# Mutating a nanobody against a Bacillus Knr4/Smi1-like protein

The target was a Knr4/Smi1-like domain-containing protein from Bacillus.

Target sequence: MNLNFEYTFKQIKAEDIEIFERLNGLELPEDYKSFLLRDNGGKSNRRRFTTKDDVVTSSIMMFFPLSEETENNLQNSLNYYIKGNKLPSRLIPIGKDPADNIICMSIHGSDIGSVYHCHTYQIKNEAELEAKFIREIASSFTEFINKLSEK

Starting nanobody, numbered sequentially like the target: QVQLVESGGGLVQAGGSLRLSCAASERDSNIQAMGWFRQAPGKEREFVAAIILLIGRTDYADSVKGRFTISRDNNKNTISLQMNSLKPEDTAVYYCAASTSYLHFTDESLYSHWGQGTQVTVSS

Backbone model:
């Protein structure tokens, strides 16, 4: 299911995604890559979700683009949250909610493709104490996109 | 800090050839694209040619396609510009530039590192 966007960023090619994967030593799920090729991030009309455990209801206010047009982009978010050890290393940030919490997708391990809401703090916390703030939204990027509603 | 050093400029007759080289002072894994820009007297600086270092994808200004060839040496972090069939209109200061982004690599605004420039003069 495709999203309609209020704005999106300059189109990219499959080769651009391949370079991103090679530079960062990662592999993105095929459904997510197809999404990026069609609409390179931005703000969709359908953006509301609830986590599978019904604890968090929020919105993806911006899908991070593969782009230098904004500082809120895939590379900068990966650098800050993952390479900066603020979130588990199996995840990649794919967007943000209204409170600047992070929507992430798993790219390693047994849960590849699963999408999470990650409650982030500006102060340091123990990783064990923060584990309760990573909550599953969907088992794949496609499921995530299909769950999004207008509100 | 990356420093870029150009060489190979000079005076040449129309129809002649020159080869420019640009070396980065140190290998920087953050440099993803390099290119050549030029500025003729009284004109805005313009794109000439660029290359994405990782994959070798190139692009050229229409005015130089078929005459100029950009190439890379990944081991030395060096690029070259072979300029053939030179015309008086090619007379300019040629600048080497480097960017930490491969996206839209023909866009001057994304280049953060610049050489001092080398003069190319093509006499009629």
């Amino acid at each position: 299911m495709n999203l309609n966007f209020e704005y999106t960023f300059k189109q990219i090619k499959a080769e651009d995604i391949e370079i991103f994967e090679r530079l960062n030593g990662l592999e993105l799920p095929e459904d997510y890559k197809s999404f990026l090729l069609r609409d390179n991030g931005g703000k969709s009309n359908r953006r509301r979700f609830t986590t599978k455990d019904d604890v968090v209801t929020s919105s993806i206010m911006m899908f991070f683009p593969l782009s230098e047009e904004t500082e809120n982009n895939l590379q900068n978010s990966l650098n800050y949250y993952i390479k900066g050890n603020k979130l588990p290393s199996r995840l990649i940030p794919i967007g943000k909610d209204p409170a600047d919490n992070i929507i992430c997708m798993s790219i390693h391990g047994s849960d590849i493709g699963s999408v999470y809401h990650c409650h982030t703090y500006q102060i340091k916390n123990e990783a064990e104490l923060e584990a309760k703030f990573i909550r599953e939204i969907a088992s794949s990027f496609t499921e995530f996109i299909n769950k999004l509603s207008e509100k | 800090q990356v420093q870029l050093v150009e060489s190979g400029g000079g005076l040449v007759q129309a129809g002649g050839s020159l080869r420019l080289s640009c070396a980065a002072s140190e290998r920087d894994s953050n440099i993803q694209a390099m290119g050549w820009f030029r500025q003729a007297p009284g004109k805005e600086r313009e794109f000439v040619a660029a290359i994405i270092l990782l994959i070798g994808r190139t692009d050229y200004a229409d005015s130089v396609k078929g005459r100029f060839t950009i190439s890379r040496d990944n081991n030395k972090n060096t690029i070259s510009l072979q300029m053939n069939s030179l015309k008086p209109e090619d007379t300019a200061v040629y600048y080497c530039a480097a960017s930490t982004s491969y996206l839209h690599f023909t866009d001057e605004s994304l280049y953060s590192h610049w050489g001092q420039g080398t003069q190319v003069t093509v006499s009629s």

Nothing was measured experimentally; all structures and binding effects are computational predictions.

## 1. Candidate p.Ser101Tyr

The p.Ser101Tyr variant showed reduced predicted binding to the target. The mutation replaced a small polar side chain in the binder's CDR3 with a large aromatic one. Neither design could be placed reliably on the target, so no contacts explained the difference. The starting design remained the reference, the best design so far.

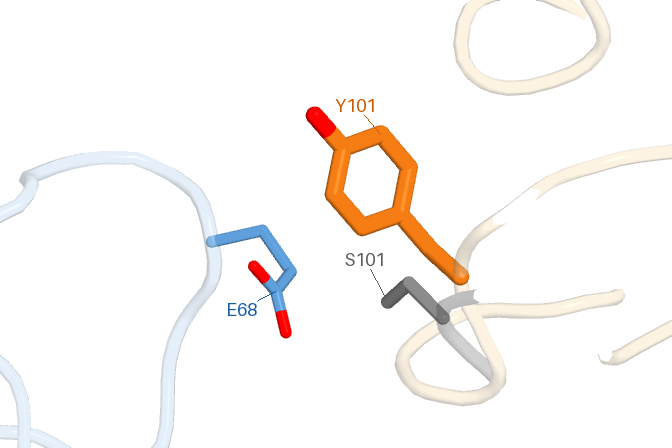
The binder's p.Ser101Tyr mutation with target Glu68, showing the old side chain in gray, the new one in orange and target residues in blue. The close-ups each come from a single predicted structure, whose polar contacts are dashed; a bond that most other predictions lack is treated as absent in the text.

## 2. Candidate p.Leu103Thr

With p.Leu103Thr, the binder's modelled hold on the target loosened. This CDR3 mutation traded a hydrophobic side chain for a shorter, more polar one. The binding position was again uncertain before and after, leaving the cause open. Leu103 was kept.

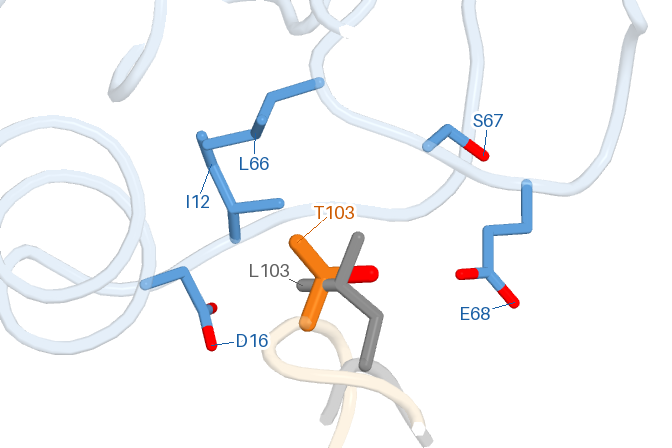
The p.Leu103Thr mutation with target Ile12, Asp16, Leu66, Ser67 and Glu68.

## 3. Candidate p.Arg57Gln

For p.Arg57Gln, in CDR2, the predicted verdict was an improved binder. The nanobody now settled into a defined position, with its Gln57 resting against Ile19 and hydrogen bonding to Arg22, both on a target helix. The original arginine may have been repelled by the like charge of Arg22, whereas neutral glutamine could accept a hydrogen bond from it. This candidate became the reference.

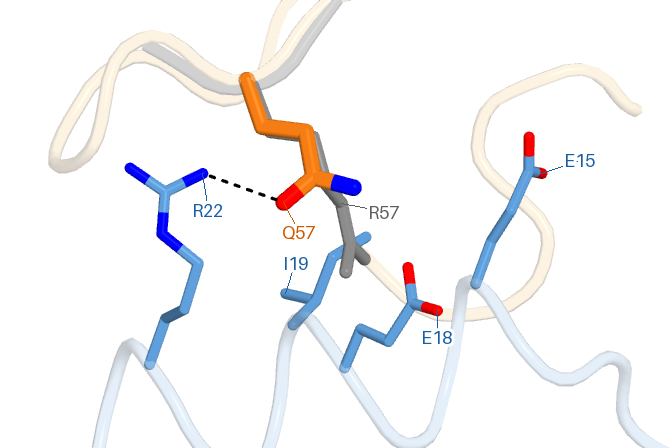
The p.Arg57Gln mutation with target Glu15, Glu18, Ile19 and Arg22, the old binder superimposed on the new pose.

## 4. Candidate p.Phe105Leu

The p.Phe105Leu variant showed improved binding in the predictions. In CDR3, Phe105 had lain against target Ile19, which the smaller leucine only grazed. Reduced contact did not itself explain the gain, though removing the ring may have let neighbouring residues sit more comfortably. Leu105 joined Gln57 in the new reference.

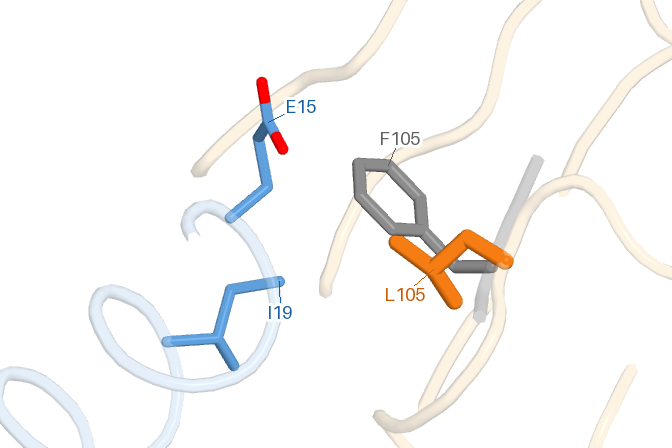
The p.Phe105Leu mutation with target Glu15 and Ile19.

## 5. Candidate p.His104Phe

With p.His104Phe, the computed hold on the target weakened. His104, in CDR3, had nestled against Lys10 and Ile12 in a target loop while its backbone hydrogen bonded to target Asp16. Phenylalanine kept the packing but lost the bond. Because that bond came from the main chain, the larger, nonpolar ring probably disturbed it indirectly, by shifting the backbone. His104 stayed.

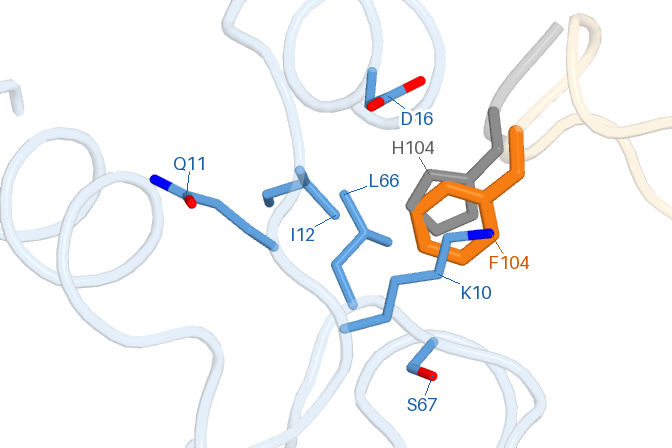
The p.His104Phe mutation with target Lys10, Gln11, Ile12, Asp16, Leu66 and Ser67.

## 6. Candidate p.Tyr102Arg

The prediction for p.Tyr102Arg was an impaired binder. Tyr102, in CDR3, had covered the target's hydrophobic Ile19, Phe20 and Leu23 and hydrogen bonded to its Gln75. Of these partners, arginine retained only Leu23. Its backbone gained a hydrogen bond to target Glu68, and the binder's Leu103 also reached Glu68, but these additions apparently could not replace an aromatic ring on a hydrophobic patch. The reference was unchanged.

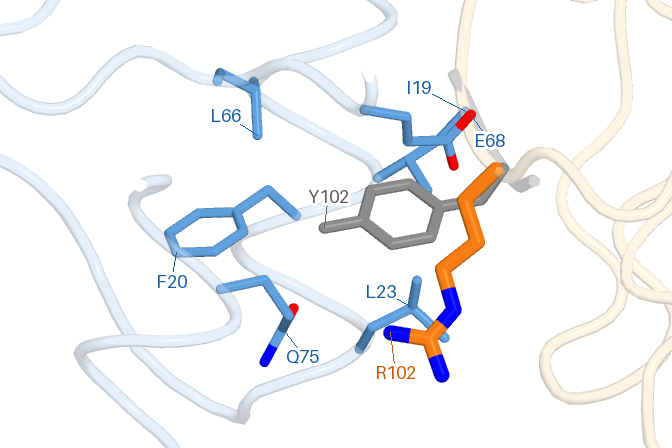
The p.Tyr102Arg mutation with target Ile19, Phe20, Leu23, Leu66, Glu68 and Gln75.

## 7. Candidate p.Leu103Ser

The p.Leu103Ser variant showed greatly reduced predicted binding. The binder's Leu103 had spanned Asp16 on the target helix and Leu66 and Ser67 in a target loop. With serine, the nanobody no longer had a dependable binding position. Serine probably offered too little nonpolar bulk to fill this space, which also fitted the earlier loss with threonine. The mutation was dropped.

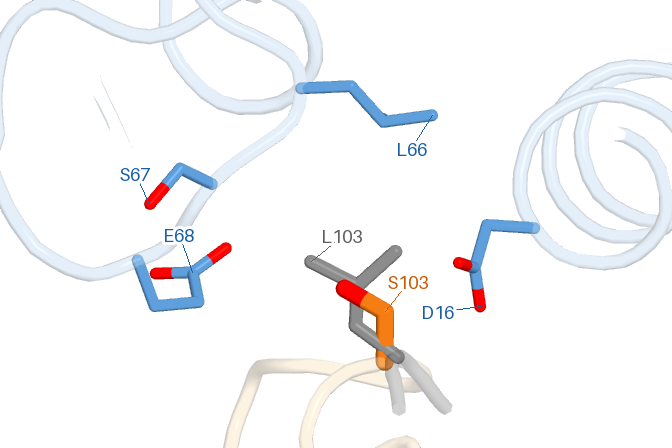
The p.Leu103Ser mutation with target Asp16, Leu66, Ser67 and Glu68.

## 8. Candidate p.Gln57Glu

With p.Gln57Glu, the modelled hold loosened sharply. In the reference, Gln57 touched target Ile19 and Arg22 and hydrogen bonded to the latter; with glutamate, the placement became uncertain. A salt bridge to Arg22 might have seemed likely, but the same helix carried Glu15 and Glu18, which could have repelled an acid. Both charges had now fared worse than neutral glutamine, which was retained.

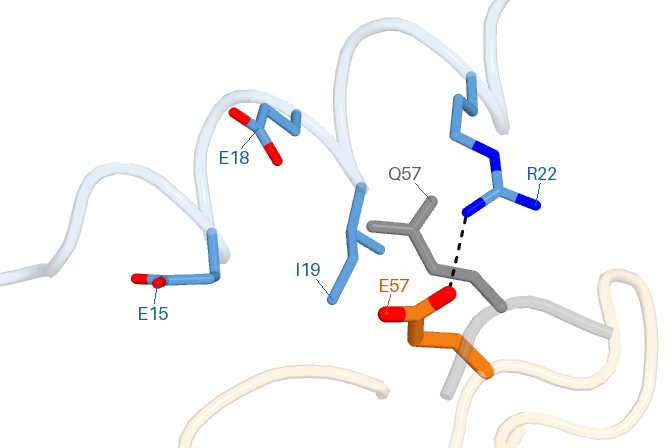
The p.Gln57Glu mutation with target Glu15, Glu18, Ile19 and Arg22.

## 9. Candidate p.Ser101Tyr

Tried again, now alongside Gln57 and Leu105, p.Ser101Tyr received a computed verdict of impaired binding. This time the reference offered a clue, since its Ser101 hydrogen bonded to Glu68 in a target loop. Tyrosine left the complex poorly defined. It also has a hydroxyl, but holds it much farther from the backbone, probably too far for the same bond. Ser101 remained.

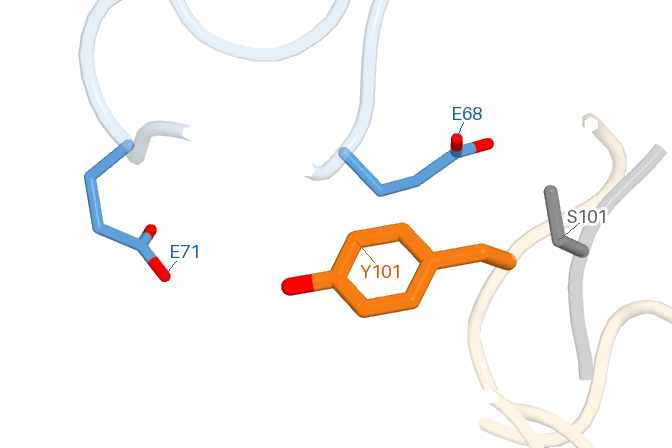
The p.Ser101Tyr mutation with target Glu68 and Glu71.

## 10. Candidate p.Tyr102Val

The p.Tyr102Val variant showed a large drop in predicted binding. Tyrosine's contacts with target Ile19, Phe20, Leu23 and Gln75 gave way to an unresolved binding position. Hydrophobicity alone was apparently insufficient, as valine lacked both the reach to cover the patch and a hydroxyl for Gln75. The reference kept Tyr102.

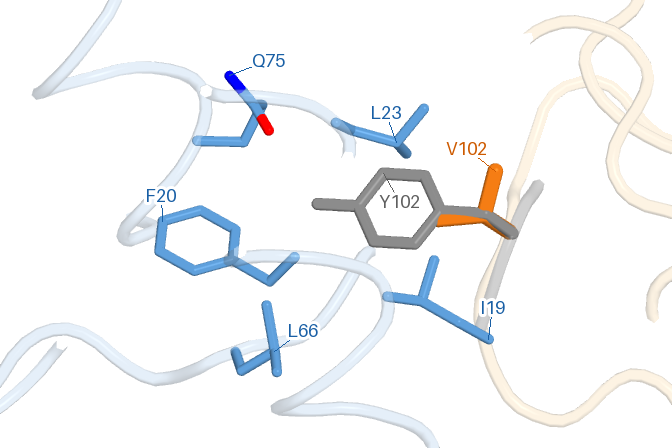
The p.Tyr102Val mutation with target Ile19, Phe20, Leu23, Leu66 and Gln75.

## 11. Candidate p.Leu103Val

With p.Leu103Val, the binder's predicted grip slackened. Valine still met target Asp16 and Leu66 but no longer reached Ser67. Nearby, the binder's Ser101 merely touched target Glu68 instead of hydrogen bonding to it, Tyr102 gained contact with target Leu66, and His104 formed a hydrogen bond to the backbone of target Gln11. Valine's nonpolar surface seemed enough to preserve the docking, but leucine's extra length apparently gave the better fit. Leu103 was retained.

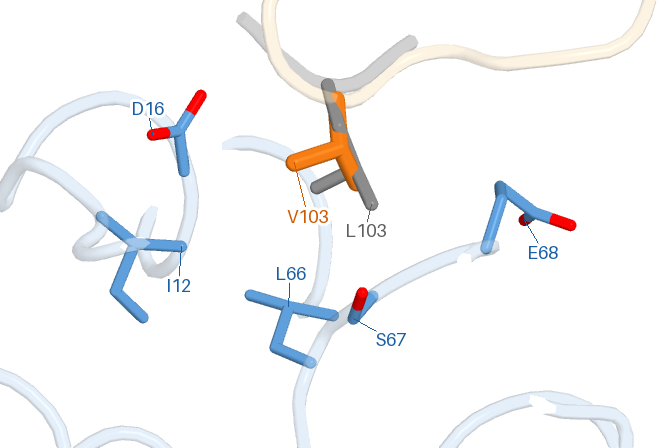
The p.Leu103Val mutation with target Ile12, Asp16, Leu66, Ser67 and Glu68.

## 12. Candidate p.Leu105Val

The computed verdict on p.Leu105Val was a roughly equivalent binder. Leu105 had only brushed target Ile19, and valine made no consistent contact with the target. That marginal interaction therefore seemed to contribute little, suggesting that the earlier gain came from removing phenylalanine. With no clear advantage for valine, the reference kept Leu105.

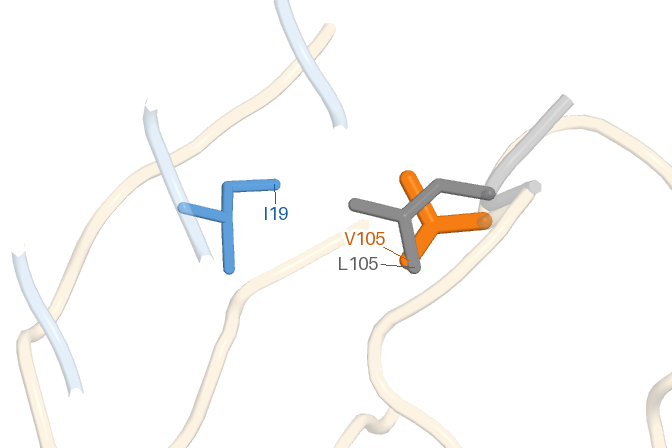
The p.Leu105Val mutation with target Ile19.

## 13. Candidate p.Ser101Thr

The p.Ser101Thr variant showed reduced binding in the model. Whereas Ser101 had hydrogen bonded to target Glu68, threonine yielded no reliable arrangement of the complex. The hydroxyl was still available at the same distance from the backbone, so the added methyl group may have crowded the site or altered the shape of CDR3. The mutation was not carried forward.

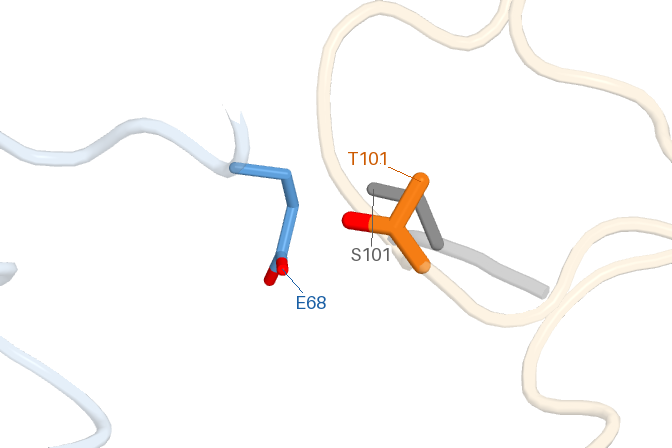
The p.Ser101Thr mutation with target Glu68.

## 14. Candidate p.Ser101Leu

With p.Ser101Leu, the expected hold on the target loosened greatly, and the nanobody could no longer be placed with confidence. Leucine added bulk and removed the hydroxyl that had bonded to target Glu68. That double penalty may explain why it fared worse than threonine or tyrosine. The reference stood.

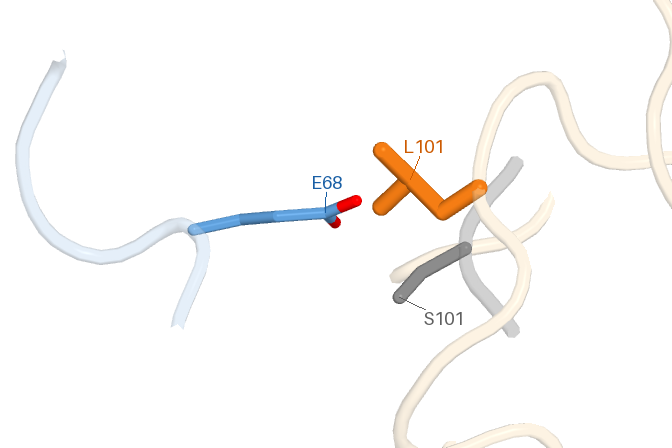
The p.Ser101Leu mutation with target Glu68.

## 15. Candidate p.Asp107Tyr

For p.Asp107Tyr, the predicted verdict was a severely impaired binder. Asp107, in CDR3, had formed a salt bridge with Lys10 in a target loop. Tyrosine removed the negative charge and added a large ring, and the binding position became doubtful. The charge pair probably helped anchor CDR3, although the added bulk could also have contributed to the loss. Asp107 was kept.

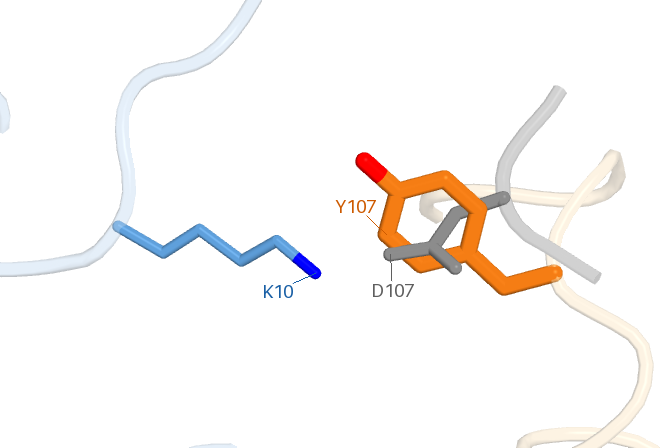
The p.Asp107Tyr mutation with target Lys10.

## 16. Candidate p.Ser101Arg

The p.Ser101Arg variant showed much weaker predicted binding. In principle, arginine could have replaced serine's hydrogen bond to target Glu68 with a salt bridge, but no convincing complex emerged. Every replacement tried here was larger than serine, suggesting a site with little room, where even a complementary charge could not compensate. Ser101 stayed in the reference.

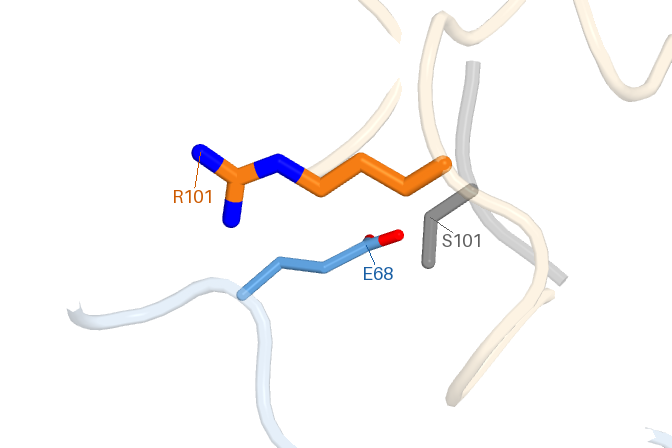
The p.Ser101Arg mutation with target Glu68.

## 17. Candidate p.Gln57Tyr

With p.Gln57Tyr, the binder's modelled hold tightened greatly. Glutamine's hydrogen bond to target Arg22 was lost, but tyrosine preserved the packing against Ile19 and Arg22 and extended it to Glu18. A broad, uncharged ring probably suited this helix because it could cover Ile19 and the nonpolar stems of the charged residues without being repelled by either charge. This candidate became the reference.

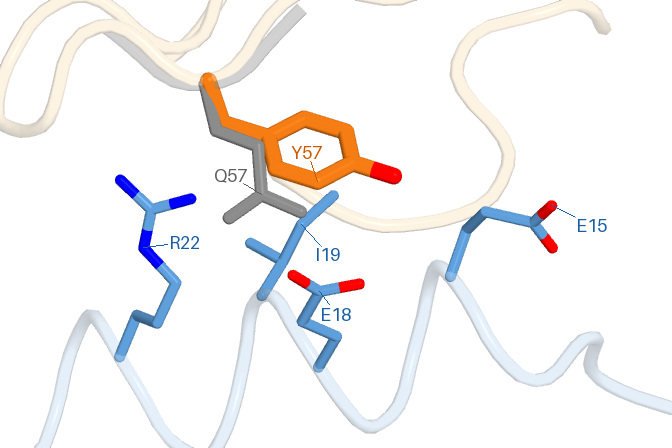
The p.Gln57Tyr mutation with target Glu15, Glu18, Ile19 and Arg22.

## The resulting design

The best design overall differed from the starting nanobody by p.Arg57Tyr, reached through glutamine, and p.Phe105Leu. It was predicted to bind far better than the start, with a confidently modelled interface.

Final sequence: QVQLVESGGGLVQAGGSLRLSCAASERDSNIQAMGWFRQAPGKEREFVAAIILLIGYTDYADSVKGRFTISRDNNKNTISLQMNSLKPEDTAVYYCAASTSYLHLTDESLYSHWGQGTQVTVSS

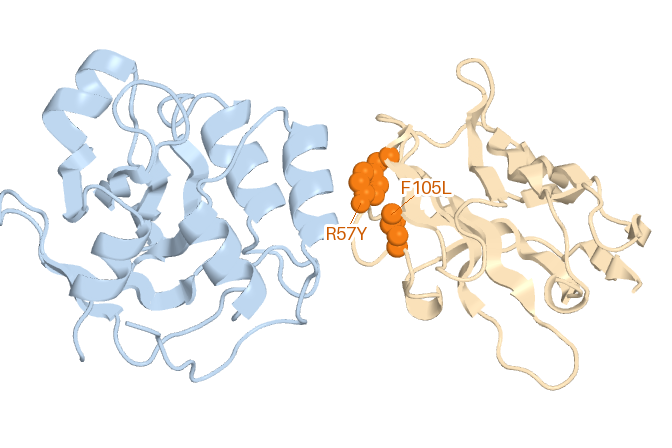
The whole final complex, with the target in pale blue, the binder in pale orange and the side chains from p.Arg57Tyr and p.Phe105Leu as orange spheres.

## What the predictions favored for this target

The predictions favored covering the target helix around Ile19, Arg22 and Leu23 with aromatic and hydrophobic side chains. In the binder's CDR2, position 57 did best with tyrosine and poorly with either charge tried. Beside it, Ile52 met target Ile19, Leu54 met Leu23, and Ile55 lay against Arg22 and Leu23 while its backbone hydrogen bonded to Arg22. These neighbours were never mutated, so their preferences remained unknown.

In CDR3, the predictions favored small, polar Ser101 for target Glu68 and aromatic Tyr102 for the hydrophobic patch and Gln75. They also favored the full length of Leu103 between target Asp16, Leu66 and Ser67, His104 against Lys10 and Ile12 with its backbone bonded to Asp16, and acidic Asp107 opposite Lys10. Position 105 needed little target contact and accepted leucine or valine.

The choices to avoid, on these predictions, were arginine or glutamate at binder position 57, larger side chains at 101, arginine or valine at 102, shorter side chains at 103, phenylalanine at 104 or 105, and tyrosine in place of the acid at 107.